# Mutating a minibinder against a gluconate 2-dehydrogenase subunit 3 family protein

The target is a gluconate 2-dehydrogenase subunit 3 family protein from a Gammaproteobacteria bacterium.

Target sequence: MSDIISSDLPFTAEQRATLEAVLPMVIPASPDGLMPSAGEVGFLQWMDEFARDAVDAIQITLDRIDQAARESGGSAFAELETAGRQQVIDGLFAGEPRTLRPLTDQVMACYYSHERVLDALGANPGPPFPHGNEVKQADLTLLDPVRERGKIWRDA

Starting binder sequence: QSRIEEVIESAAKNVENLPPFRRFIFLETVKFFLEILQRFLKKNGREFTEETAERLKEIFKVIAELYQGGSINLNEVLLKFLSKFLSS

Computed backbone of the complex, before any changes:
């Protein structure tokens, strides 16, 4: 099931393709299926609900990623194979380490606020849902600094 | 705080030979889990002690070795070790 839900966010088709390609590089899925990738947690929906003020910065990051891919590999980032994508990201991080921060900050905030991820965090080593949703409600305040860190970065 | 920064610095040394992006992702994941741990301890009236910091350094060293091997999902391994630590 695609986690890209239609919204009125201003991401272009190219920016969306770049985003889909880079999200699992930030947080890959676990081999055993217990943990989703960052591409599987509804990132655009989360941004629409909680982080609209970060959209401009993330668009700039996505454009820079795609520009670097075209400069180094002659193709859009999403058209590169995994090794090519890794080289682009490594090069950007080595030369412009702050360029990726707007994206990674929001991806981390989204991922660790996602219900499936919170259930895994609250259920270890037990079943995924040991107390229904009680742990999720009690533990959501644990994420306040992560969500505010994203806002603080944007305001600074 | 100083103890959390020491754990982060120790974890950074453990992965200093990784490509910069992988190293960055490892450290951001460590920082996130330390924030959760710190809030959990505070909510339950427990302190982030020096013994806790030393145990976490050892745990993150093992996790860093596994992560460098390329065979793990970092979050899955961190959840396993931290849940065991929190239940003790």
């Amino acid at each position: 099931m695609s986690d890209i839900i239609s919204s009125d966010l201003p991401f272009t088709a190219e920016q969306r393709a770049t985003l889909e390609a880079v999200l699992p590089m930030v947080i890959p899925a676990s081999p055993d299926g217990l943990m989703p990738s960052a591409g599987e947690v509804g990132f655009l929906q989360w941004m629409d609900e909680f982080a609209r003020d970060a959209v401009d910065a993330i668009q700039i990051t996505l454009d820079r990623i795609d520009q670097a891919a075209r400069e180094s590999g002659g193709s859009a980032f999403a058209e590169l194979e995994t090794a090519g994508r890794q080289q682009v990201i490594d090069g950007l991080f080595a030369g412009e380490p702050r360029t990726l921060r707007p994206l990674t900050d929001q991806v981390m905030a989204c991922y660790y606020s996602h219900e499936r991820v919170l259930d895994a965090l609250g259920a270890n080593p037990g079943p995924p849902f040991p107390h229904g949703n009680e742990v999720k409600q009690a533990d959501l305040t644990l994420l306040d600094p992560v969500r505010e860190r994203g806002k603080i970065w944007r305001d600074a | 705080q100083s103890r959390i920064e020491e754990v982060i610095e120790s974890a950074a040394k453990n992965v200093e030979n990784l490509p910069p992006f992988r190293r960055f992702i490892f450290l951001e994941t460590v920082k996130f889990f330390l924030e959760i741990l710190q809030r959990f301890l505070k909510k339950n009236g427990r302190e982030f002690t020096e013994e806790t910091a030393e145990r976490l350094k050892e745990i993150f060293k093992v996790i860093a070795e596994l992560y460098q091997g390329g065979s793990i999902n970092l979050n899955e391994v961190l959840l396993k070790f931290l849940s065991k630590f929190l239940s003790s």

All structures and binding effects here are model predictions, not experimental findings.

## p.Phe24Tyr + p.Ser71Asn

Problem: How do these mutations, in the binder's helix 2 and a loop, affect predicted binding?

Solution: The modelled interface improves, and the variant becomes the parent sequence. Tyr24 keeps the ring's contacts with target Phe93, Arg101 and Thr104 and adds hydrogen bonds to Thr104 and Asp105. Asn71, unlike the unengaged serine, bonds to the target's Met25 backbone and touches Pro28. Together these apparently outweigh the salt bridge lost between binder Glu28 and target Arg101 as the pose shifts.

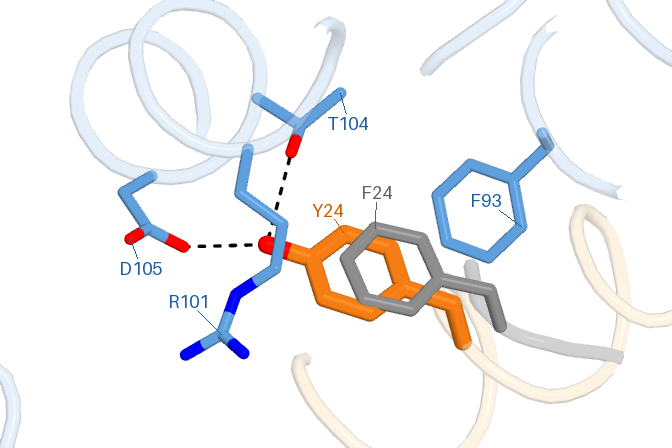
p.Phe24Tyr beside target Phe93, Arg101, Thr104 and Asp105, with the old side chain gray, the new orange and the target blue. Only one of the repeated predictions is pictured each time, with dashes for its possible hydrogen bonds; only those that persist from model to model count as bonds in the text.

## p.Phe21Leu

Problem: What happens with leucine here in helix 2?

Solution: Binding is less likely, by the model, so the parent sequence stays. Phe21 rests against target Ile89, Phe93 and Leu100, whereas the variant has no reliable pose. This hydrophobic patch probably prefers a broad ring.

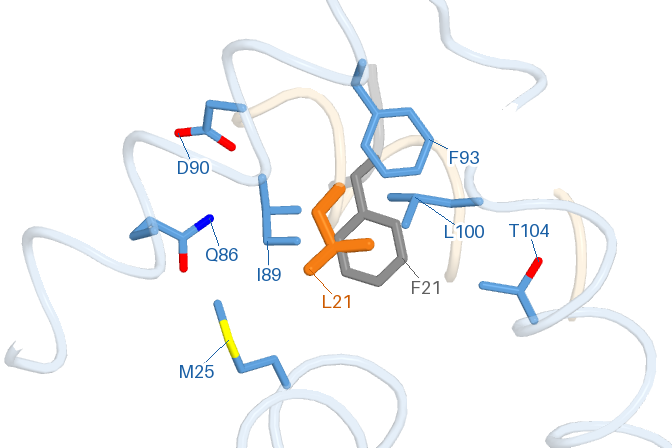
p.Phe21Leu near target Ile89, Phe93 and Leu100.

## p.Glu28Arg + p.Glu76Tyr

Problem: What follows from replacing glutamates in helices 2 and 4?

Solution: The prediction is essentially unchanged, and neither mutation is kept. The glutamates sit near like charges, target Asp105 and Asp32 respectively. Arg28 forms a salt bridge with Asp105, while Tyr76 hydrogen-bonds to Asp32 and touches its neighbours. Binder Tyr24 loses target Thr104, possibly offsetting these additions.

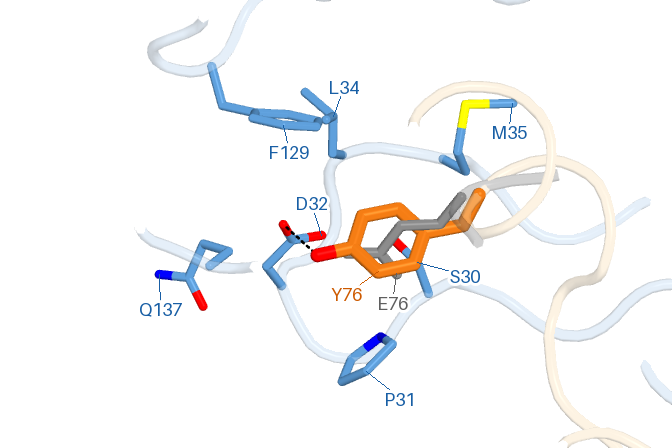
p.Glu76Tyr, overlaid on the new pose, near target Ser30, Asp32, Leu34 and Met35.

## p.Asn73Trp + p.Glu76Tyr

Problem: How does that tyrosine fare alongside a loop tryptophan?

Solution: This is a predicted loss, and the variant is dropped. Asn73 hydrogen-bonds to target Tyr111 and the Pro28 backbone; the variant cannot be placed confidently. Since Tyr76 was tolerated before, bulky Trp73 is the likelier cause.

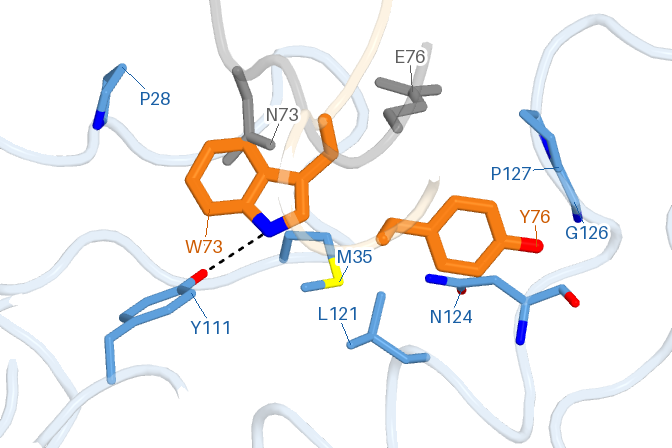
p.Asn73Trp + p.Glu76Tyr near target Pro28, Met35 and Tyr111.

## p.Phe32Met + p.Leu34Tyr

Problem: Does exchanging these helix 2 side chains matter?

Solution: The modelled interface is about as good, and the parent sequence stands. Met32 keeps the phenylalanine's contact with target Tyr112 but loses Met108, suggesting the ring is dispensable. Neither residue at binder position 34 steadily engages the target.

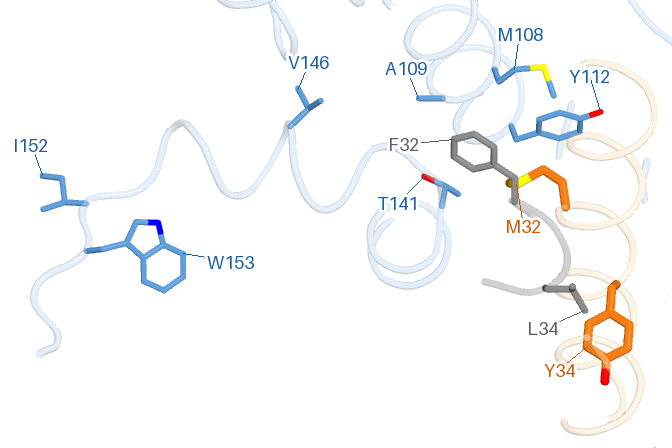
p.Phe32Met + p.Leu34Tyr with target Met108 and Tyr112.

## p.Tyr24Arg + p.Ile36Val + p.Asn75Glu

Problem: What do two new charges and a shorter side chain do?

Solution: They are predicted to destabilize the complex greatly and are discarded. In the parent sequence, Tyr24 bonds to target Thr104 and Asp105, Ile36 touches Leu143, and Asn75, in helix 4, bonds to Tyr112. No dependable pose remains. Arg24 might repel target Arg101, but no mutation is isolated.

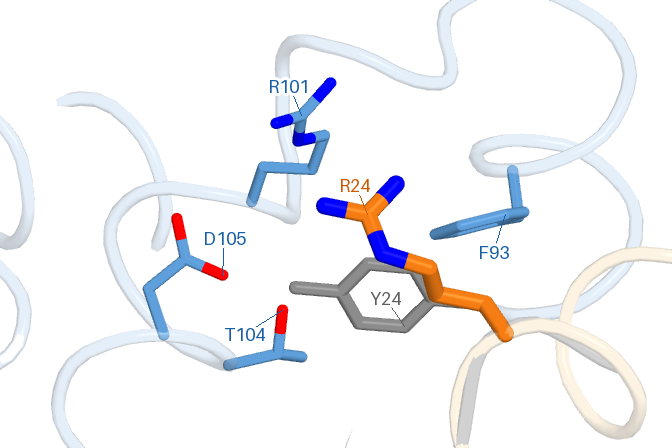
p.Tyr24Arg, overlaid on the earlier pose, beside target Phe93, Arg101 and Asp105.

## p.Glu28Leu + p.Phe40Val + p.Glu76Tyr

Problem: What if both glutamates become uncharged and helix 2 loses a ring?

Solution: A large predicted gain makes this the parent sequence. Leu28 meets target Met108 and Trp153, Val40 touches Ala123 where phenylalanine had no steady partner, and Tyr76 lies along Ser30, Pro31, Asp32 and Met35. Binder Asn73 also gains a bond to the target's Pro36 backbone, although Tyr24 loses Thr104. Replacing repulsion with packing plausibly helps, but Tyr76 appeared in earlier variants without a gain, so the credit belongs to the combination.

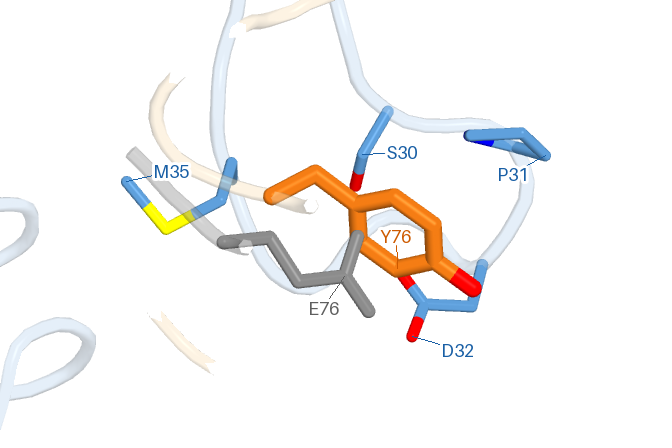
p.Glu76Tyr beside target Ser30, Pro31, Asp32 and Met35.

## p.Phe21Arg + p.Tyr24Trp

Problem: How does helix 2 respond to arginine and a larger ring?

Solution: The modelled interface deteriorates sharply, and the variant is rejected. Phe21 and Tyr24 both contact target Phe93; their replacements yield no trustworthy pose. A charge probably suits the hydrophobic patch poorly, and tryptophan lacks the hydroxyl available to target Asp105.

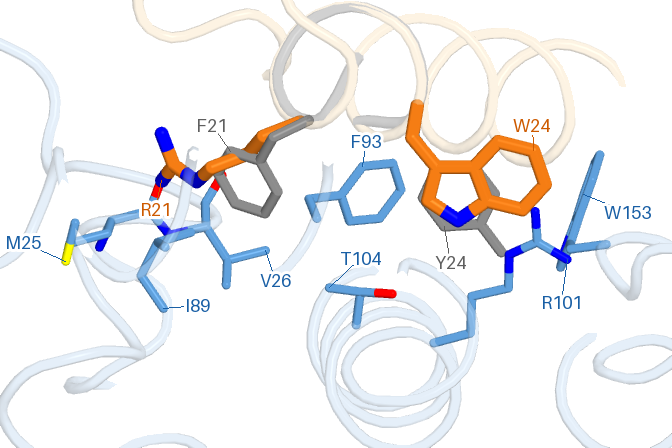
p.Phe21Arg + p.Tyr24Trp, overlaid on the earlier pose, near target Ile89, Phe93 and Arg101.

## p.Asn71Trp + p.Asn73Met + p.Leu82Lys

Problem: What about hydrophobic loop residues with a lysine in helix 4?

Solution: Binding is far less likely, by the model, and nothing carries forward. Trp71 loses its steady contacts, and Met73 touches target Ile27, Pro28 and Met35 without hydrogen bonding. Lys82 gains a bond to the target's Ala120 backbone, which apparently cannot replace the asparagines' network.

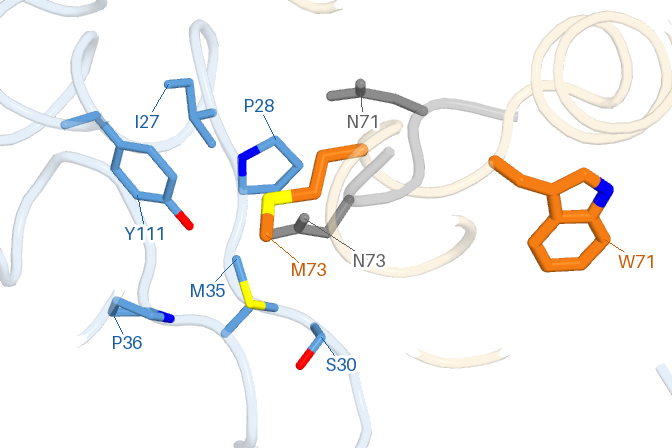
p.Asn71Trp + p.Asn73Met, overlaid on the new pose, near target Pro28, Pro36 and Tyr111.

## p.Pro19Thr

Problem: What does threonine do just before helix 2?

Solution: It is predicted to stabilize the complex and joins the parent sequence. Proline has no steady partner, whereas Thr19 touches and hydrogen-bonds to target Asp90. That bond is a likely reason, though the pose also shifts, bringing binder Glu35 against target Leu143.

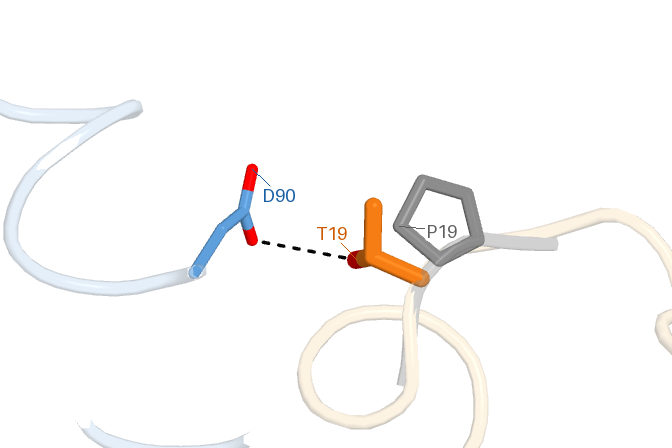
p.Pro19Thr beside target Asp90.

## p.Thr29Ile + p.Phe32Asn

Problem: What if one helix 2 position becomes hydrophobic and another polar?

Solution: The modelled interface improves, and both mutations are adopted. Ile29 settles against target Met108, which threonine only grazed. Asn32 keeps Tyr112 but gives up Met108 and Ala109. Binder Ile25 gains target Val26 and Met108, so the smaller residue may let the helix seat better.

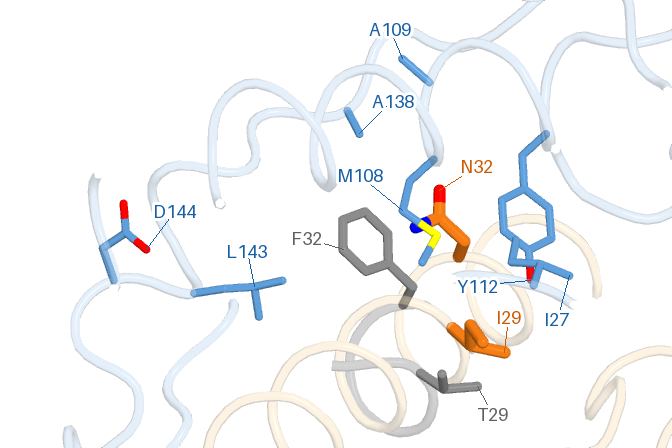
p.Thr29Ile + p.Phe32Asn near target Met108, Ala109 and Tyr112.

## p.Glu35Arg + p.Leu82Phe

Problem: What comes of a charge reversal in helix 2 and a ring in helix 4?

Solution: Predicted binding holds level, so the parent sequence remains. Neither original residue has a steady partner, and Arg35 and Phe82 only brush target Tyr112 and Leu121, respectively. New contacts elsewhere bring no net benefit.

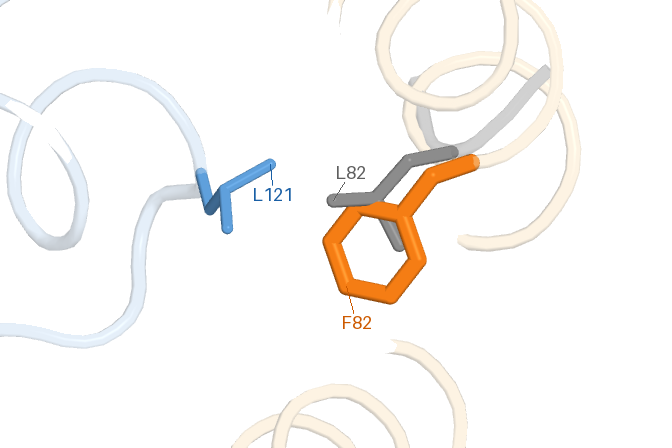
p.Leu82Phe, overlaid on the new pose, beside target Leu121.

## p.Lys42Arg

Problem: Does the choice of basic residue matter here in helix 2?

Solution: The model sees little difference, and lysine stays. Neither side chain steadily contacts the target.

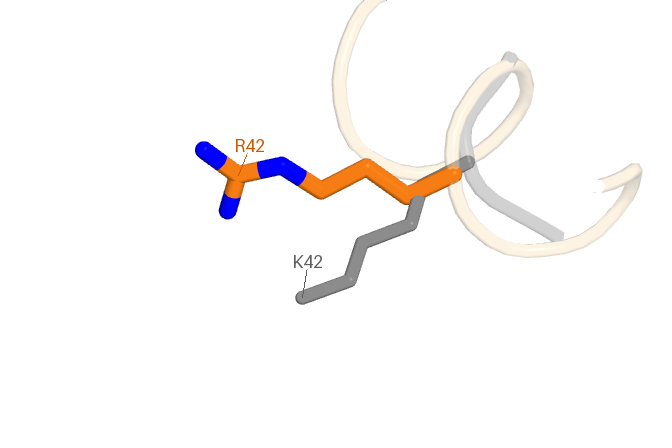
p.Lys42Arg, overlaid on the new pose, with no target residue close enough to draw.

## p.Lys42Arg + p.Lys43Arg

Problem: What if the neighbouring lysine changes too?

Solution: The predicted effect is neutral, and the pair is not kept. Arg42 remains unengaged. Arg43 bonds to the target's Ala123 backbone and touches Pro125, both of which lysine only skimmed. Such an edge contact may be worth little.

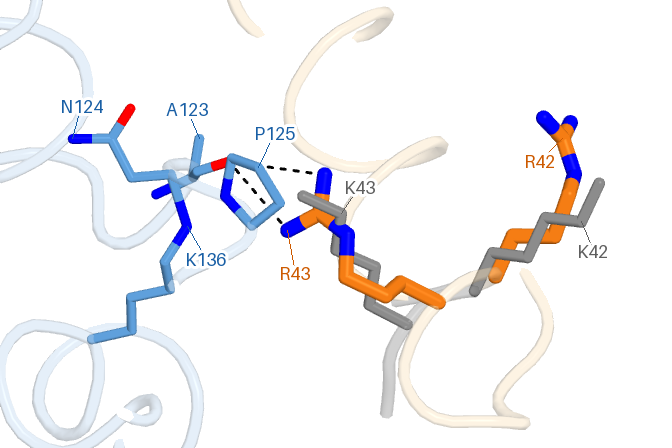
p.Lys42Arg + p.Lys43Arg, overlaid on the new pose, near target Ala123 and Pro125.

## p.Arg39Leu + p.Lys43Ala

Problem: What does removing two positive charges from helix 2 do?

Solution: Binding is about as likely, by the model, and the parent sequence is retained. Leu39 reaches target Leu143 and Ala43 touches Asp139, where the originals had little contact. Binder Asn75 loses target Met35, perhaps cancelling any benefit.

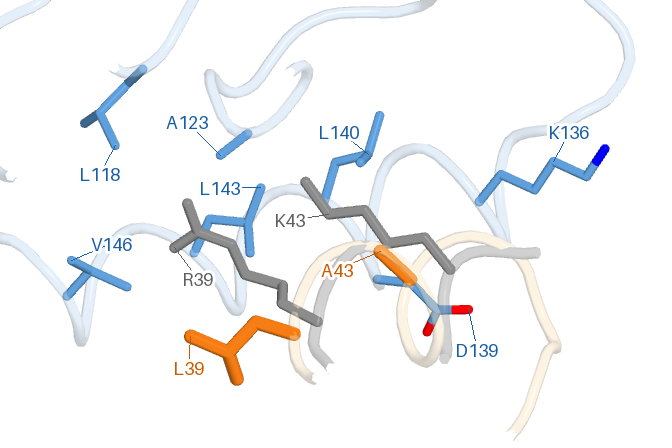
p.Arg39Leu + p.Lys43Ala near target Asp139 and Leu143.

## p.Arg23Glu + p.Ile25Tyr

Problem: How do an acid and a ring fare early in helix 2?

Solution: The predicted loss is large, and the variant is set aside. Arg23 has no steady partner, but Ile25 nestles among target Val26, Thr104 and Met108. Tyrosine may be too bulky there, though without a credible pose this remains an inference.

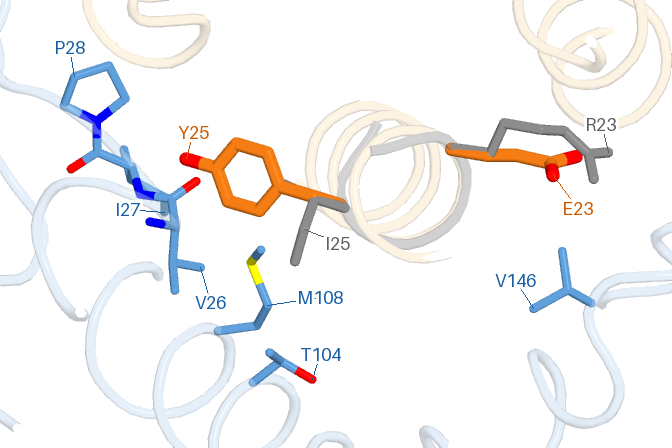
p.Arg23Glu + p.Ile25Tyr, overlaid on the earlier pose, near target Val26, Thr104 and Met108.

## p.Arg22Gln + p.Tyr24His + p.Ile72Leu

Problem: What results from these helix 2 and loop mutations?

Solution: The modelled interface deteriorates, so the parent sequence stays. His24 keeps target Phe93 and bonds to Thr104, but loses Arg101 and Asp105. Gln22 gives up faint contacts with target Gln86 and Asp90, while Leu72, like isoleucine, only skims Pro28. Binder Asn71 also loses its backbone bond, so several changes may contribute.

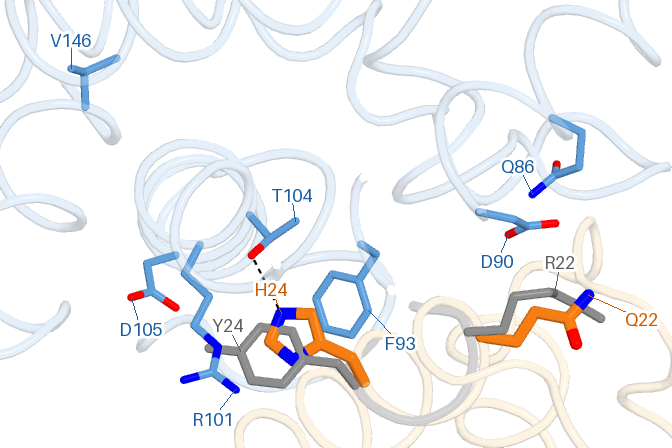
p.Arg22Gln + p.Tyr24His near target Asp90, Phe93, Thr104 and Asp105.

## The resulting binder

The best design carries p.Pro19Thr + p.Phe24Tyr + p.Glu28Leu + p.Thr29Ile + p.Phe32Asn + p.Phe40Val + p.Ser71Asn + p.Glu76Tyr. By the model, it has a confident interface and is far more likely to bind than the start.

Final sequence: QSRIEEVIESAAKNVENLTPFRRYIFLLIVKNFLEILQRVLKKNGREFTEETAERLKEIFKVIAELYQGGNINLNYVLLKFLSKFLSS

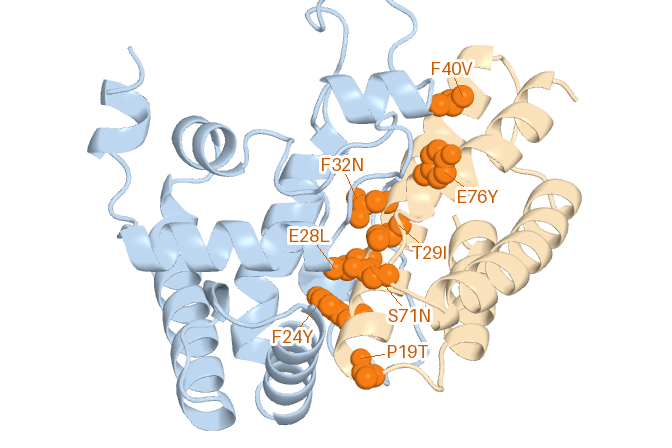
The final complex, target pale blue and binder pale orange, with mutated side chains as orange spheres.

## What this target wants

The predictions favor a largely hydrophobic helix 2 face: Phe21 and Tyr24 against target Phe93, and aliphatic Ile25, Leu28 and Ile29 around target Met108. Position 32 needs no ring. Binder Ile36 and Leu79 cover target Leu121, and Tyr76 lies along the target's Ser30 to Met35 loop.

They also favor well-placed hydrogen bonds: binder Thr19 to target Asp90, Tyr24 to Asp105, Asn71 and Asn73 to the target backbone, and Asn75 to Tyr112.

Avoid replacing Phe21 or Tyr24, enlarging Ile25, making the loop asparagines hydrophobic, or placing acids near target Asp32 and Asp105, bearing in mind that only the Phe21 warning rests on an isolated mutation. Changes tried at binder positions 34, 35, 39, 42 and 43 make little predicted difference.